Engineer: How does an antibody grip a small helical surface where greasy leucines and methionines lie among charged side chains? The target is the carrier domain of the non-reducing polyketide synthase PKS1 from Zymoseptoria tritici.

Target sequence: SDDVGDVSIARHIIAQEMGVDISEVTDDAELAEMGMDSLMSLTILGELREKTGIDLPGTFLMTNPTLVDIENALGMRP

Starting antibody Fv: VH: EVQLVESGGGVVQPGRSLRLSCAASGFTVSDSYMHWVRQAPGRGLEWVAVIRKGRNIKHYVDSVKGRFTISRDNSKNTLYLQMNSLRAEDTAVYFCASINANFFSAIDYWGQGTLVTVSS VL: DIQMTQSPSSLSASVGDRVTITCRASQSGYYLLNWYQQKPGKAPNLLIFAASNLQSGVPSRFSGSGSGTEFTLTISSLQPEDFAAYYCLQLTSSPSTFGQGTRLEIK

A model of the two together, with the target as the first chain:
Amino acid sequence: SDDVGDVSIARHIIAQEMGVDISEVTDDAELAEMGMDSLMSLTILGELREKTGIDLPGTFLMTNPTLVDIENALGMRP
Amino acid sequence: EVQLVESGGGVVQPGRSLRLSCAASGFTVSDSYMHWVRQAPGRGLEWVAVIRKGRNIKHYVDSVKGRFTISRDNSKNTLYLQMNSLRAEDTAVYFCASINANFFSAIDYWGQGTLVTVSS
Amino acid sequence: DIQMTQSPSSLSASVGDRVTITCRASQSGYYLLNWYQQKPGKAPNLLIFAASNLQSGVPSRFSGSGSGTEFTLTISSLQPEDFAAYYCLQLTSSPSTFGQGTRLEIK
């Protein structure tokens, strides 16, 4: 999709750090299968904290959450 | 046995270029986070650059941006550092390193370094 | 950029002493923080990864702790082979950064 205006800052940060196209960062994306590792996970958490002010547990992304789970944890969804 | 062997160091004048090589054996360079780290004589360690595993994502310390390029040749299992517009402050031993840390185990390999001296 | 301020910059100690070296990050964060030992003329050797995990083959007298802004390396009973330089490295925030180092000398 060419519609980047609807994509959360969380998805942009994840795409940037993992080096994947933003179109791959979908509601059903499997971050572990896309190559997420411990270093990427910590880097993303740091960038999310920097941009949003919200601290997530240091192991949060290693539990393989969905993008919706991540956005909910950041208060970006209902 | 894992080995990293740097080569290409030498004495050069300011403004010139040099290309460092790091030949790897015992592991696959493209599966690893590959780094260059330098150490000026009598000084501490300074991180210089990384090329990320799996993808061609690169980061540099500010002092070398626009002058240095990290790259790899997967067919030769070799990491490179192209150093252009060299300055006296770039004088250092340059190490290549493979650092694949996680929460439960880490792979950490270093070469023995190659000396680059930049002087008129 | 994240600065890692290491202290002390040098330390004299005797065999058997307990030694503590600290690194302080300029900002709180989720750091993948490593500790290295370096002897003259040699490449660094990894001691501790992810702040508190002992690398395989490293003696148990080495330990690491910390999170957020403050990280420590402890040597519980100093041995003759421990006289070296020590560095912390944060890998999480780009660019990665080393502390300025601690030279540990025999008293």
């Amino acid at each position: 999709s060419d519609d980047v205006g609807d994509v959360s800052i969380a998805r942009h940060i994840i795409a940037q750090e993992m080096g994947v196209d933003i179109s791959e960062v979908t509601d059903d994306a499997e971050l572990a299968e896309m190559g997420m590792d411990s270093l990427m996970s910590l880097t993303i958490l740091g960038e999310l904290r920097e941009k949003t002010g919200i601290d997530l547990p240091g192991t949060f992304l290693m539990t393989n959450p969905t993008l919706v789970d991540i956005e909910n944890a950041l208060g970006m969804r209902p | 046995e894992v080995q990293l062997v740097e080569s290409g160091g030498g004495v050069v004048q300011p403004g010139r270029s040099l290309r460092l090589s790091c030949a790897a054996s015992g592991f696959t360079v493209s599966d690893s986070y590959m780094h260059w780290v330098r150490q000026a004589p009598g000084r501490g360690l300074e991180w210089v650059a990384v090329i990320r595993k799996g993808r061609n994502i690169k980061h540099y310390v500010d002092s070398v941006k626009g002058r240095f390029t990290i790259s790899r040749d997967n067919s030769k299992n070799t990491l490179y550092l192209q150093m252009n517009s060299l300055r006296a402050e770039d004088t250092a031993v340059y190490f290549c390193a493979s650092i694949n840390a996680n929460f439960f185990s880490a792979i950490d390999y270093w070469g023995q370094g190659t000396l680059v001296t930049v002087s008129s | 950029d994240i600065q890692m301020t290491q202290s002390p910059s040098s330390l004299s100690a005797s065999v058997g002493d307990r030694v503590t070296i600290t690194c302080r990050a300029s900002q709180s964060g989720y750091y993948l923080l490593n500790w290295y030992q370096q002897k003259p003329g040699k490449a660094p050797n990894l001691l501790i990864f992810a702040a508190s995990n002992l690398q395989s083959g490293v003696p148990s007298r080495f330990s690491g702790s910390g999170s957020g802004t403050e990280f420590t390396l402890t040597i519980s009973s100093l041995q003759p082979e421990d006289f070296a330089a020590y560095y912390c490295l944060q890998l999480t925030s780009s660019p990665s950064t080393f502390g300025q180092g601690t030279r540990l000398e025999i008293k």

Analyst: It has to cover the nonpolar patch while giving nearby polar groups partners to replace water. All structures and binding effects here are model predictions, not experimental findings. Numbering is sequential along each chain, and each mutant is compared with the parent, the best design so far.

Engineer: Is the binder improved by swapping light-chain Gly29 to Lys?

Analyst: It appears not; predicted binding worsens. The CDR-L1 glycine only grazes the target's Arg49, and the mutant cannot be placed reliably. A positive charge near that arginine, or the loss of glycine's backbone freedom, could be responsible.

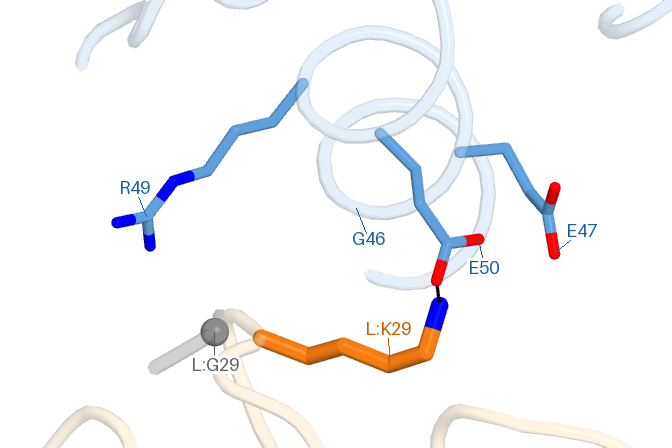
Light-chain Gly29 to Lys near target Gly46, Glu47, Arg49 and Glu50, with the old side chain gray, the new one orange and target residues blue. The close-ups each come from a single predicted structure, whose polar contacts are dashed; a bond that most other predictions lack is treated as absent in the text.

Engineer: Is the heavy-chain Arg55 to Gln mutant tighter or looser than the parent?

Analyst: Tighter, by prediction, so it becomes the parent. In CDR-H2, arginine lies against the target's Gly19 and hydrogen-bonds to its backbone, whereas glutamine just brushes Met18 and Gly19. The contacts don't explain the gain.

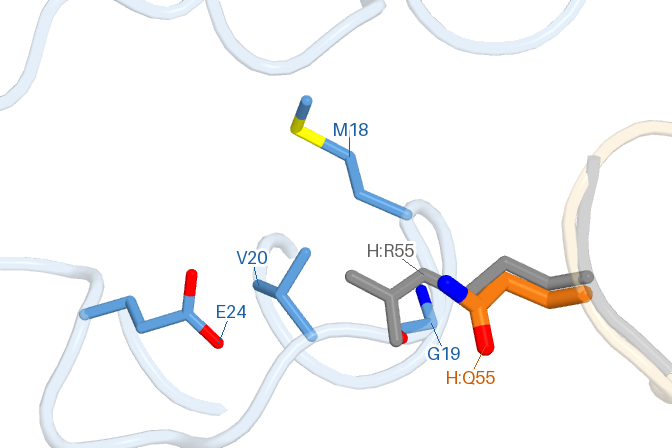
Heavy-chain Arg55 to Gln near target Met18, Gly19, Val20 and Glu24.

Engineer: Would ordering light-chain Ser93 to Gln give me a better binder?

Analyst: No, an equivalent one is expected, and serine stays. Neither side chain at this CDR-L3 position makes lasting contact with the target, though light-chain Thr92 stops resting against the target's Thr43.

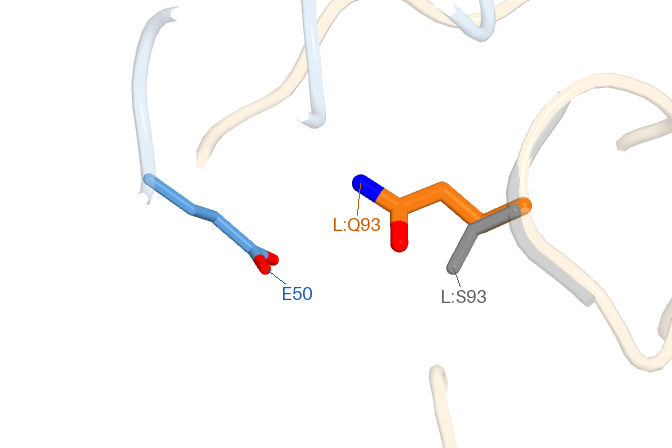
Light-chain Ser93 to Gln near target Glu50.

Engineer: Does light-chain Tyr30 to Phe bind more tightly or more loosely?

Analyst: Far more loosely, the model predicts. This CDR-L1 tyrosine lies across the target's Leu42, Leu45, Gly46, Arg49 and Gly58, hydrogen-bonding to Asp55 and the Leu56 backbone. Phenylalanine lacks the hydroxyl, which may help fix the ring in place, but the mutant's pose is too uncertain to interpret.

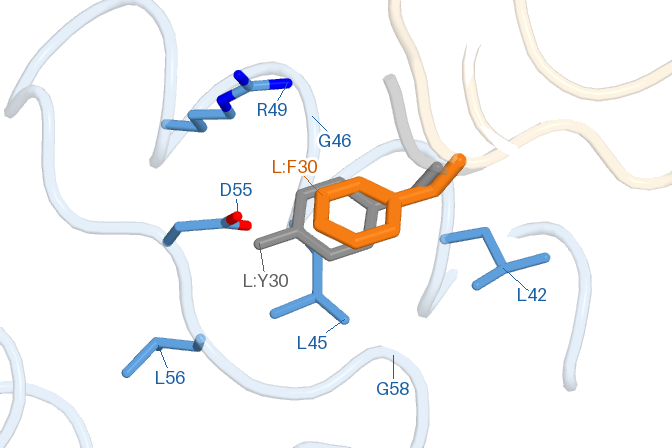
Light-chain Tyr30 to Phe with target Leu42, Leu45, Gly46, Arg49, Asp55, Leu56 and Gly58.

Engineer: Is binding preserved with heavy-chain Tyr33 to Asn?

Analyst: No, it is predicted to fall sharply. The CDR-H1 tyrosine hydrogen-bonds to the target's Asp37 and leans on both Asp37 and Leu39. No dependable pose emerges with asparagine, which can hydrogen-bond but probably lacks the necessary reach and nonpolar face.

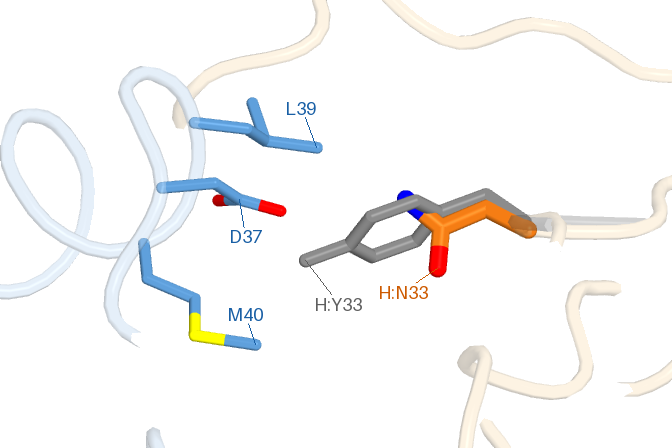
Heavy-chain Tyr33 to Asn, laid onto the parent's pose, with target Asp37, Leu39 and Met40.

Engineer: Does light-chain Pro95 to Lys improve the binder?

Analyst: It appears so; predicted binding improves, and the swap is kept. Neither residue steadily touches the target, but nearby light-chain Ser93 now hydrogen-bonds to the target's Glu17 and meets Leu39 and Met40. Light-chain Thr92 loses its Leu42 contact and its backbone bond to Thr43, and heavy-chain Phe103 stops pressing on Ser38. Removing proline's constraint plausibly lets CDR-L3 settle differently.

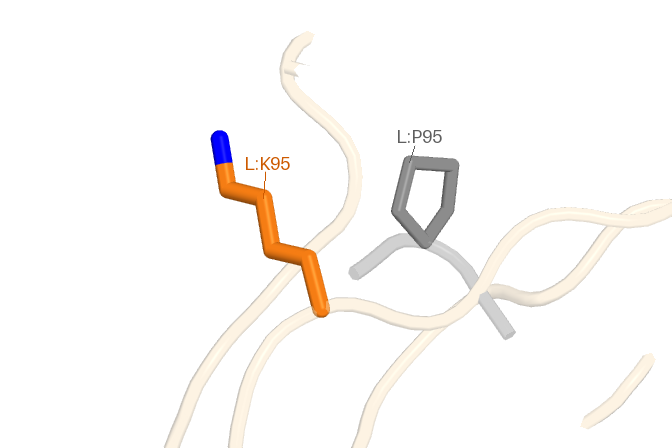
Light-chain Pro95 to Lys, with no target residue close enough to draw.

Engineer: On this parent, is light-chain Ser93 to Gln tighter or looser?

Analyst: Tighter in the prediction, and it is carried forward. Serine here hydrogen-bonds to the target's Glu17 and Thr43 and touches Leu39 and Met40. Glutamine gives up Glu17 and a backbone bond to Thr43, but keeps a Thr43 hydrogen bond and lies along Leu39, Met40 and Thr43. The pose shifts: heavy-chain Phe103 regains its Ser38 contact, and heavy-chain Arg52 loses its bond to the Glu17 backbone.

This swap was neutral earlier, so the longer side chain seems to help only once the loop brings it within reach.

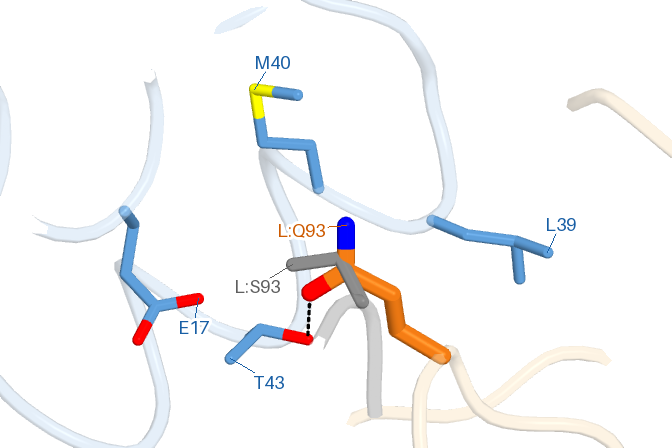
Light-chain Ser93 to Gln with target Glu17, Leu39, Met40 and Thr43.

Engineer: Would light-chain Tyr30 to Leu be a better binder to order?

Analyst: No, a much worse one is predicted. Leucine still meets the target's Leu42 and Leu45, but loses Gly46, Arg49, Gly58 and the hydrogen bonds to Asp55 and Leu56. Being hydrophobic is apparently not enough here.

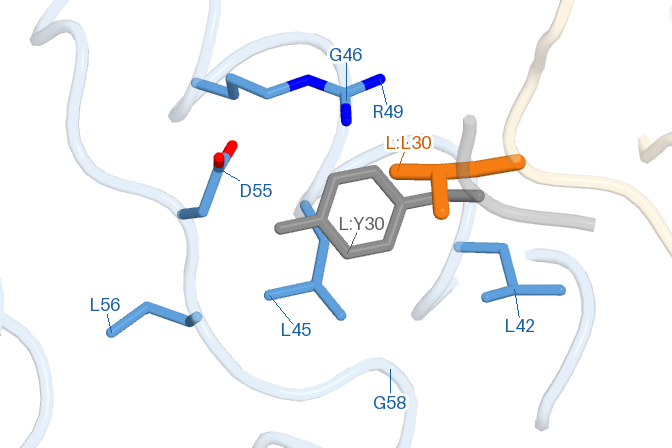
Light-chain Tyr30 to Leu with target Leu42, Leu45, Gly46, Arg49, Asp55, Leu56 and Gly58.

Engineer: Does light-chain Leu32 to Gly tighten or loosen the parent's hold?

Analyst: It is expected to loosen it greatly. This CDR-L1 leucine nestles against the target's Leu39 and Leu42, and the glycine mutant has no trustworthy placement. Removing the side chain probably leaves a gap over those leucines and may slacken the loop.

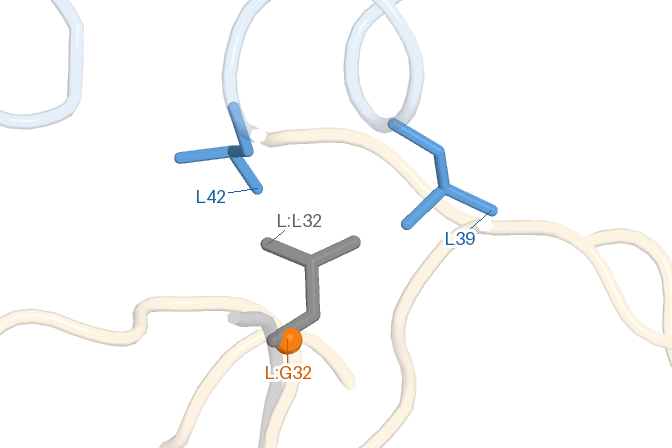
Light-chain Leu32 to Gly, laid onto the parent's pose, with target Leu39 and Leu42.

Engineer: Does binding survive heavy-chain Ala101 to Phe?

Analyst: It is reduced in the model. The CDR-H3 alanine only skims the target's Leu39. With phenylalanine, the backbones of heavy-chain residues 101 and 102 hydrogen-bond to the target's Ser38, and heavy-chain Gln55 settles against Gly19. However, heavy-chain Phe103 trades Leu42, Gly58 and Thr59 for Ser41. The added bulk seems to pull that ring from a better seat.

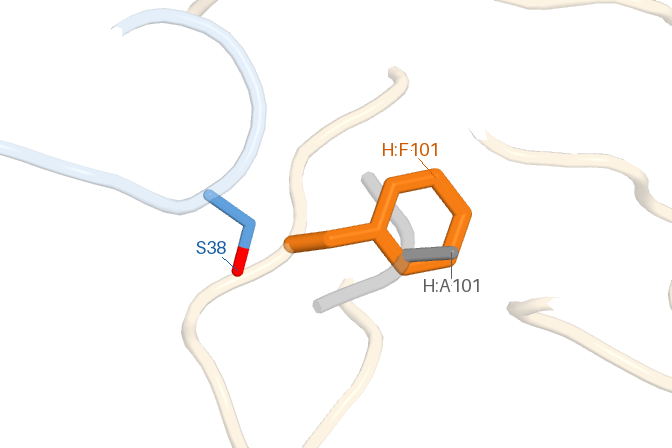
Heavy-chain Ala101 to Phe beside target Ser38.

Engineer: Is light-chain Tyr30 to Asp an improvement?

Analyst: It appears not; computed binding worsens. Aspartate forms a salt bridge with the target's Arg49 and still touches Leu42, but tyrosine's other contacts disappear. The charge pair apparently cannot repay the lost coverage and hydrogen bonds.

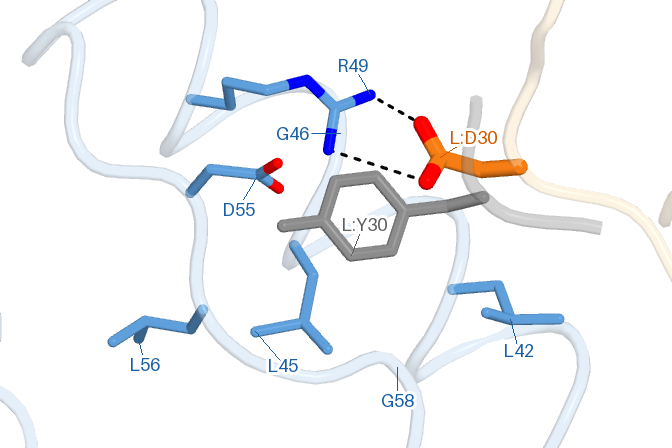
Light-chain Tyr30 to Asp with target Leu42, Leu45, Gly46, Arg49, Asp55, Leu56 and Gly58.

Engineer: Compared with the parent, is heavy-chain Tyr33 to Ala tighter or looser?

Analyst: Much looser, as modelled. Alanine keeps none of tyrosine's hold on the target's Asp37 and Leu39. Heavy-chain Phe103 also loses Gly58, and light-chain Gln93 its hydrogen bond to Thr43. Together with the asparagine mutant, this suggests the position needs a long reach, and that it helps steady the wider interface.

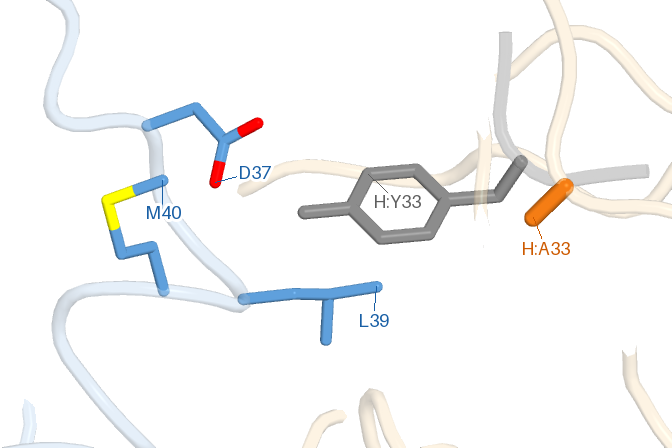
Heavy-chain Tyr33 to Ala with target Asp37, Leu39 and Met40.

Engineer: Would I get a better binder from light-chain Tyr30 to Glu?

Analyst: No, the prediction is far worse. Glutamate pairs with the target's Arg49 and touches Leu42 and Gly46, but misses Leu45, Gly58 and the bonds to Asp55 and Leu56. Light-chain Gln93 also lies less closely against Thr43. Again a salt bridge seems a poor substitute for tyrosine, though the contacts don't clearly explain why glutamate fares worse than aspartate.

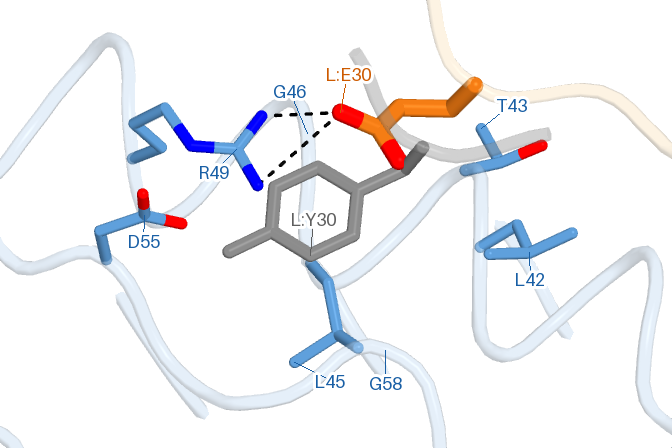
Light-chain Tyr30 to Glu with target Leu42, Thr43, Leu45, Gly46, Arg49, Asp55 and Gly58.

Engineer: With the present parent, does light-chain Tyr30 to Phe bind more tightly or more loosely?

Analyst: More loosely by prediction, though the drop is smaller than before. The ring now covers the same target residues as tyrosine, but the hydrogen bonds to Asp55 and the Leu56 backbone are gone, and heavy-chain Phe103 loses Gly58. This is the clearest sign that the hydroxyl itself contributes.

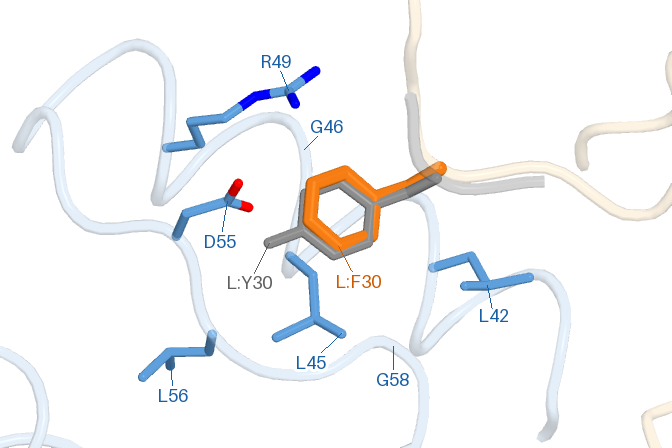
Light-chain Tyr30 to Phe with target Leu42, Leu45, Gly46, Arg49, Asp55, Leu56 and Gly58.

Engineer: Is binding maintained in the heavy-chain Ala101 to Leu mutant?

Analyst: No, it is predicted to weaken. Alanine's light touch on the target's Leu39 again gives way to backbone bonds from heavy-chain residues 101 and 102 to Ser38, and heavy-chain Phe104 reaches Met62. Yet heavy-chain Phe103 once more leaves Leu42, Gly58 and Thr59 for Ser41. Two different side chains causing the same shift points to size as the problem.

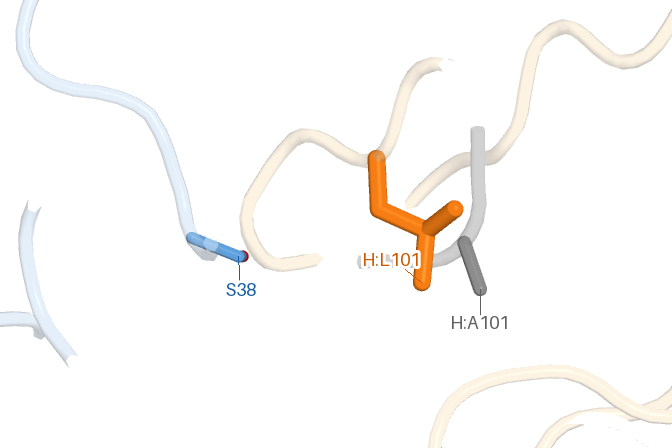
Heavy-chain Ala101 to Leu beside target Ser38.

Engineer: Is the binder improved by light-chain Tyr30 to Met?

Analyst: It appears not; predicted binding is far weaker. Methionine reaches the target's Leu42, Leu45 and Gly46, but not Arg49 or Gly58, and the bonds to Asp55 and Leu56 are lost. A flexible nonpolar chain seems unable to stand in for a flat ring with a polar tip.

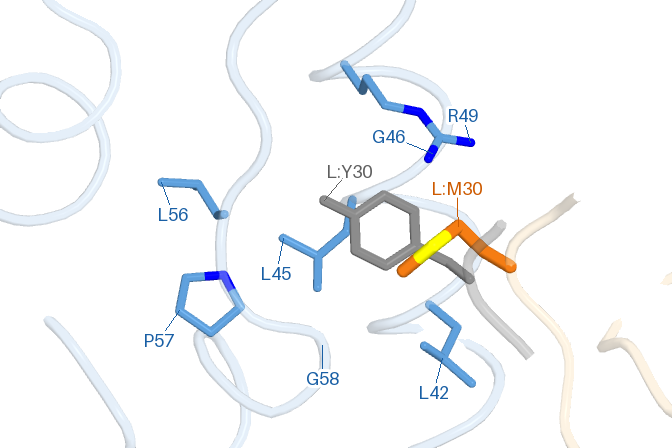
Light-chain Tyr30 to Met with target Leu42, Leu45, Gly46, Arg49, Leu56, Pro57 and Gly58.

Engineer: Which design comes out best overall?

Analyst: The one combining heavy-chain Arg55 to Gln, light-chain Pro95 to Lys and light-chain Ser93 to Gln. It is predicted to bind far better than the start, with a confidently modelled interface.

Final sequences: VH: EVQLVESGGGVVQPGRSLRLSCAASGFTVSDSYMHWVRQAPGRGLEWVAVIRKGQNIKHYVDSVKGRFTISRDNSKNTLYLQMNSLRAEDTAVYFCASINANFFSAIDYWGQGTLVTVSS VL: DIQMTQSPSSLSASVGDRVTITCRASQSGYYLLNWYQQKPGKAPNLLIFAASNLQSGVPSRFSGSGSGTEFTLTISSLQPEDFAAYYCLQLTQSKSTFGQGTRLEIK

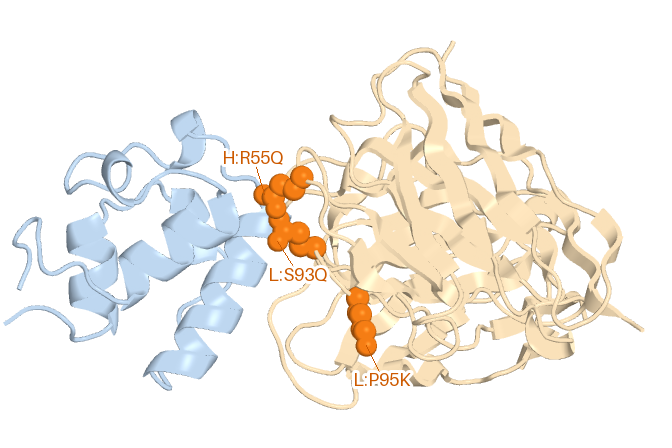
The whole final complex, with the target pale blue, the binder pale orange and the side chains that differ from the start as orange spheres.

Engineer: So what does this target want from a binder?

Analyst: The predictions favor nonpolar cover over its Leu39 and Leu42, ringed by well-placed polar partners. Light-chain Tyr30 needs both its ring and its hydroxyl, and heavy-chain Tyr33 bridges the target's Asp37 and Leu39. Light-chain Leu32 supplies hydrophobic bulk, while heavy-chain Phe103 does best seated on the target's Leu42, Gly58, Thr59 and Met62. Light-chain Gln93 suits the target's Leu39, Met40 and Thr43 when light-chain position 95 is lysine, and glutamine is preferred to arginine at heavy-chain 55.

In the model, heavy-chain Arg52 and Lys53 form salt bridges with the target's Glu17 and Asp37, heavy-chain Asn102 hydrogen-bonds to Ser38, and light-chain Leu91 touches Leu39, though no swap tests these.

The predictions argue against shrinking heavy-chain Tyr33 or light-chain Leu32, adding bulk at heavy-chain Ala101, putting lysine at light-chain Gly29, or trading light-chain Tyr30 for a salt bridge or a purely nonpolar side chain.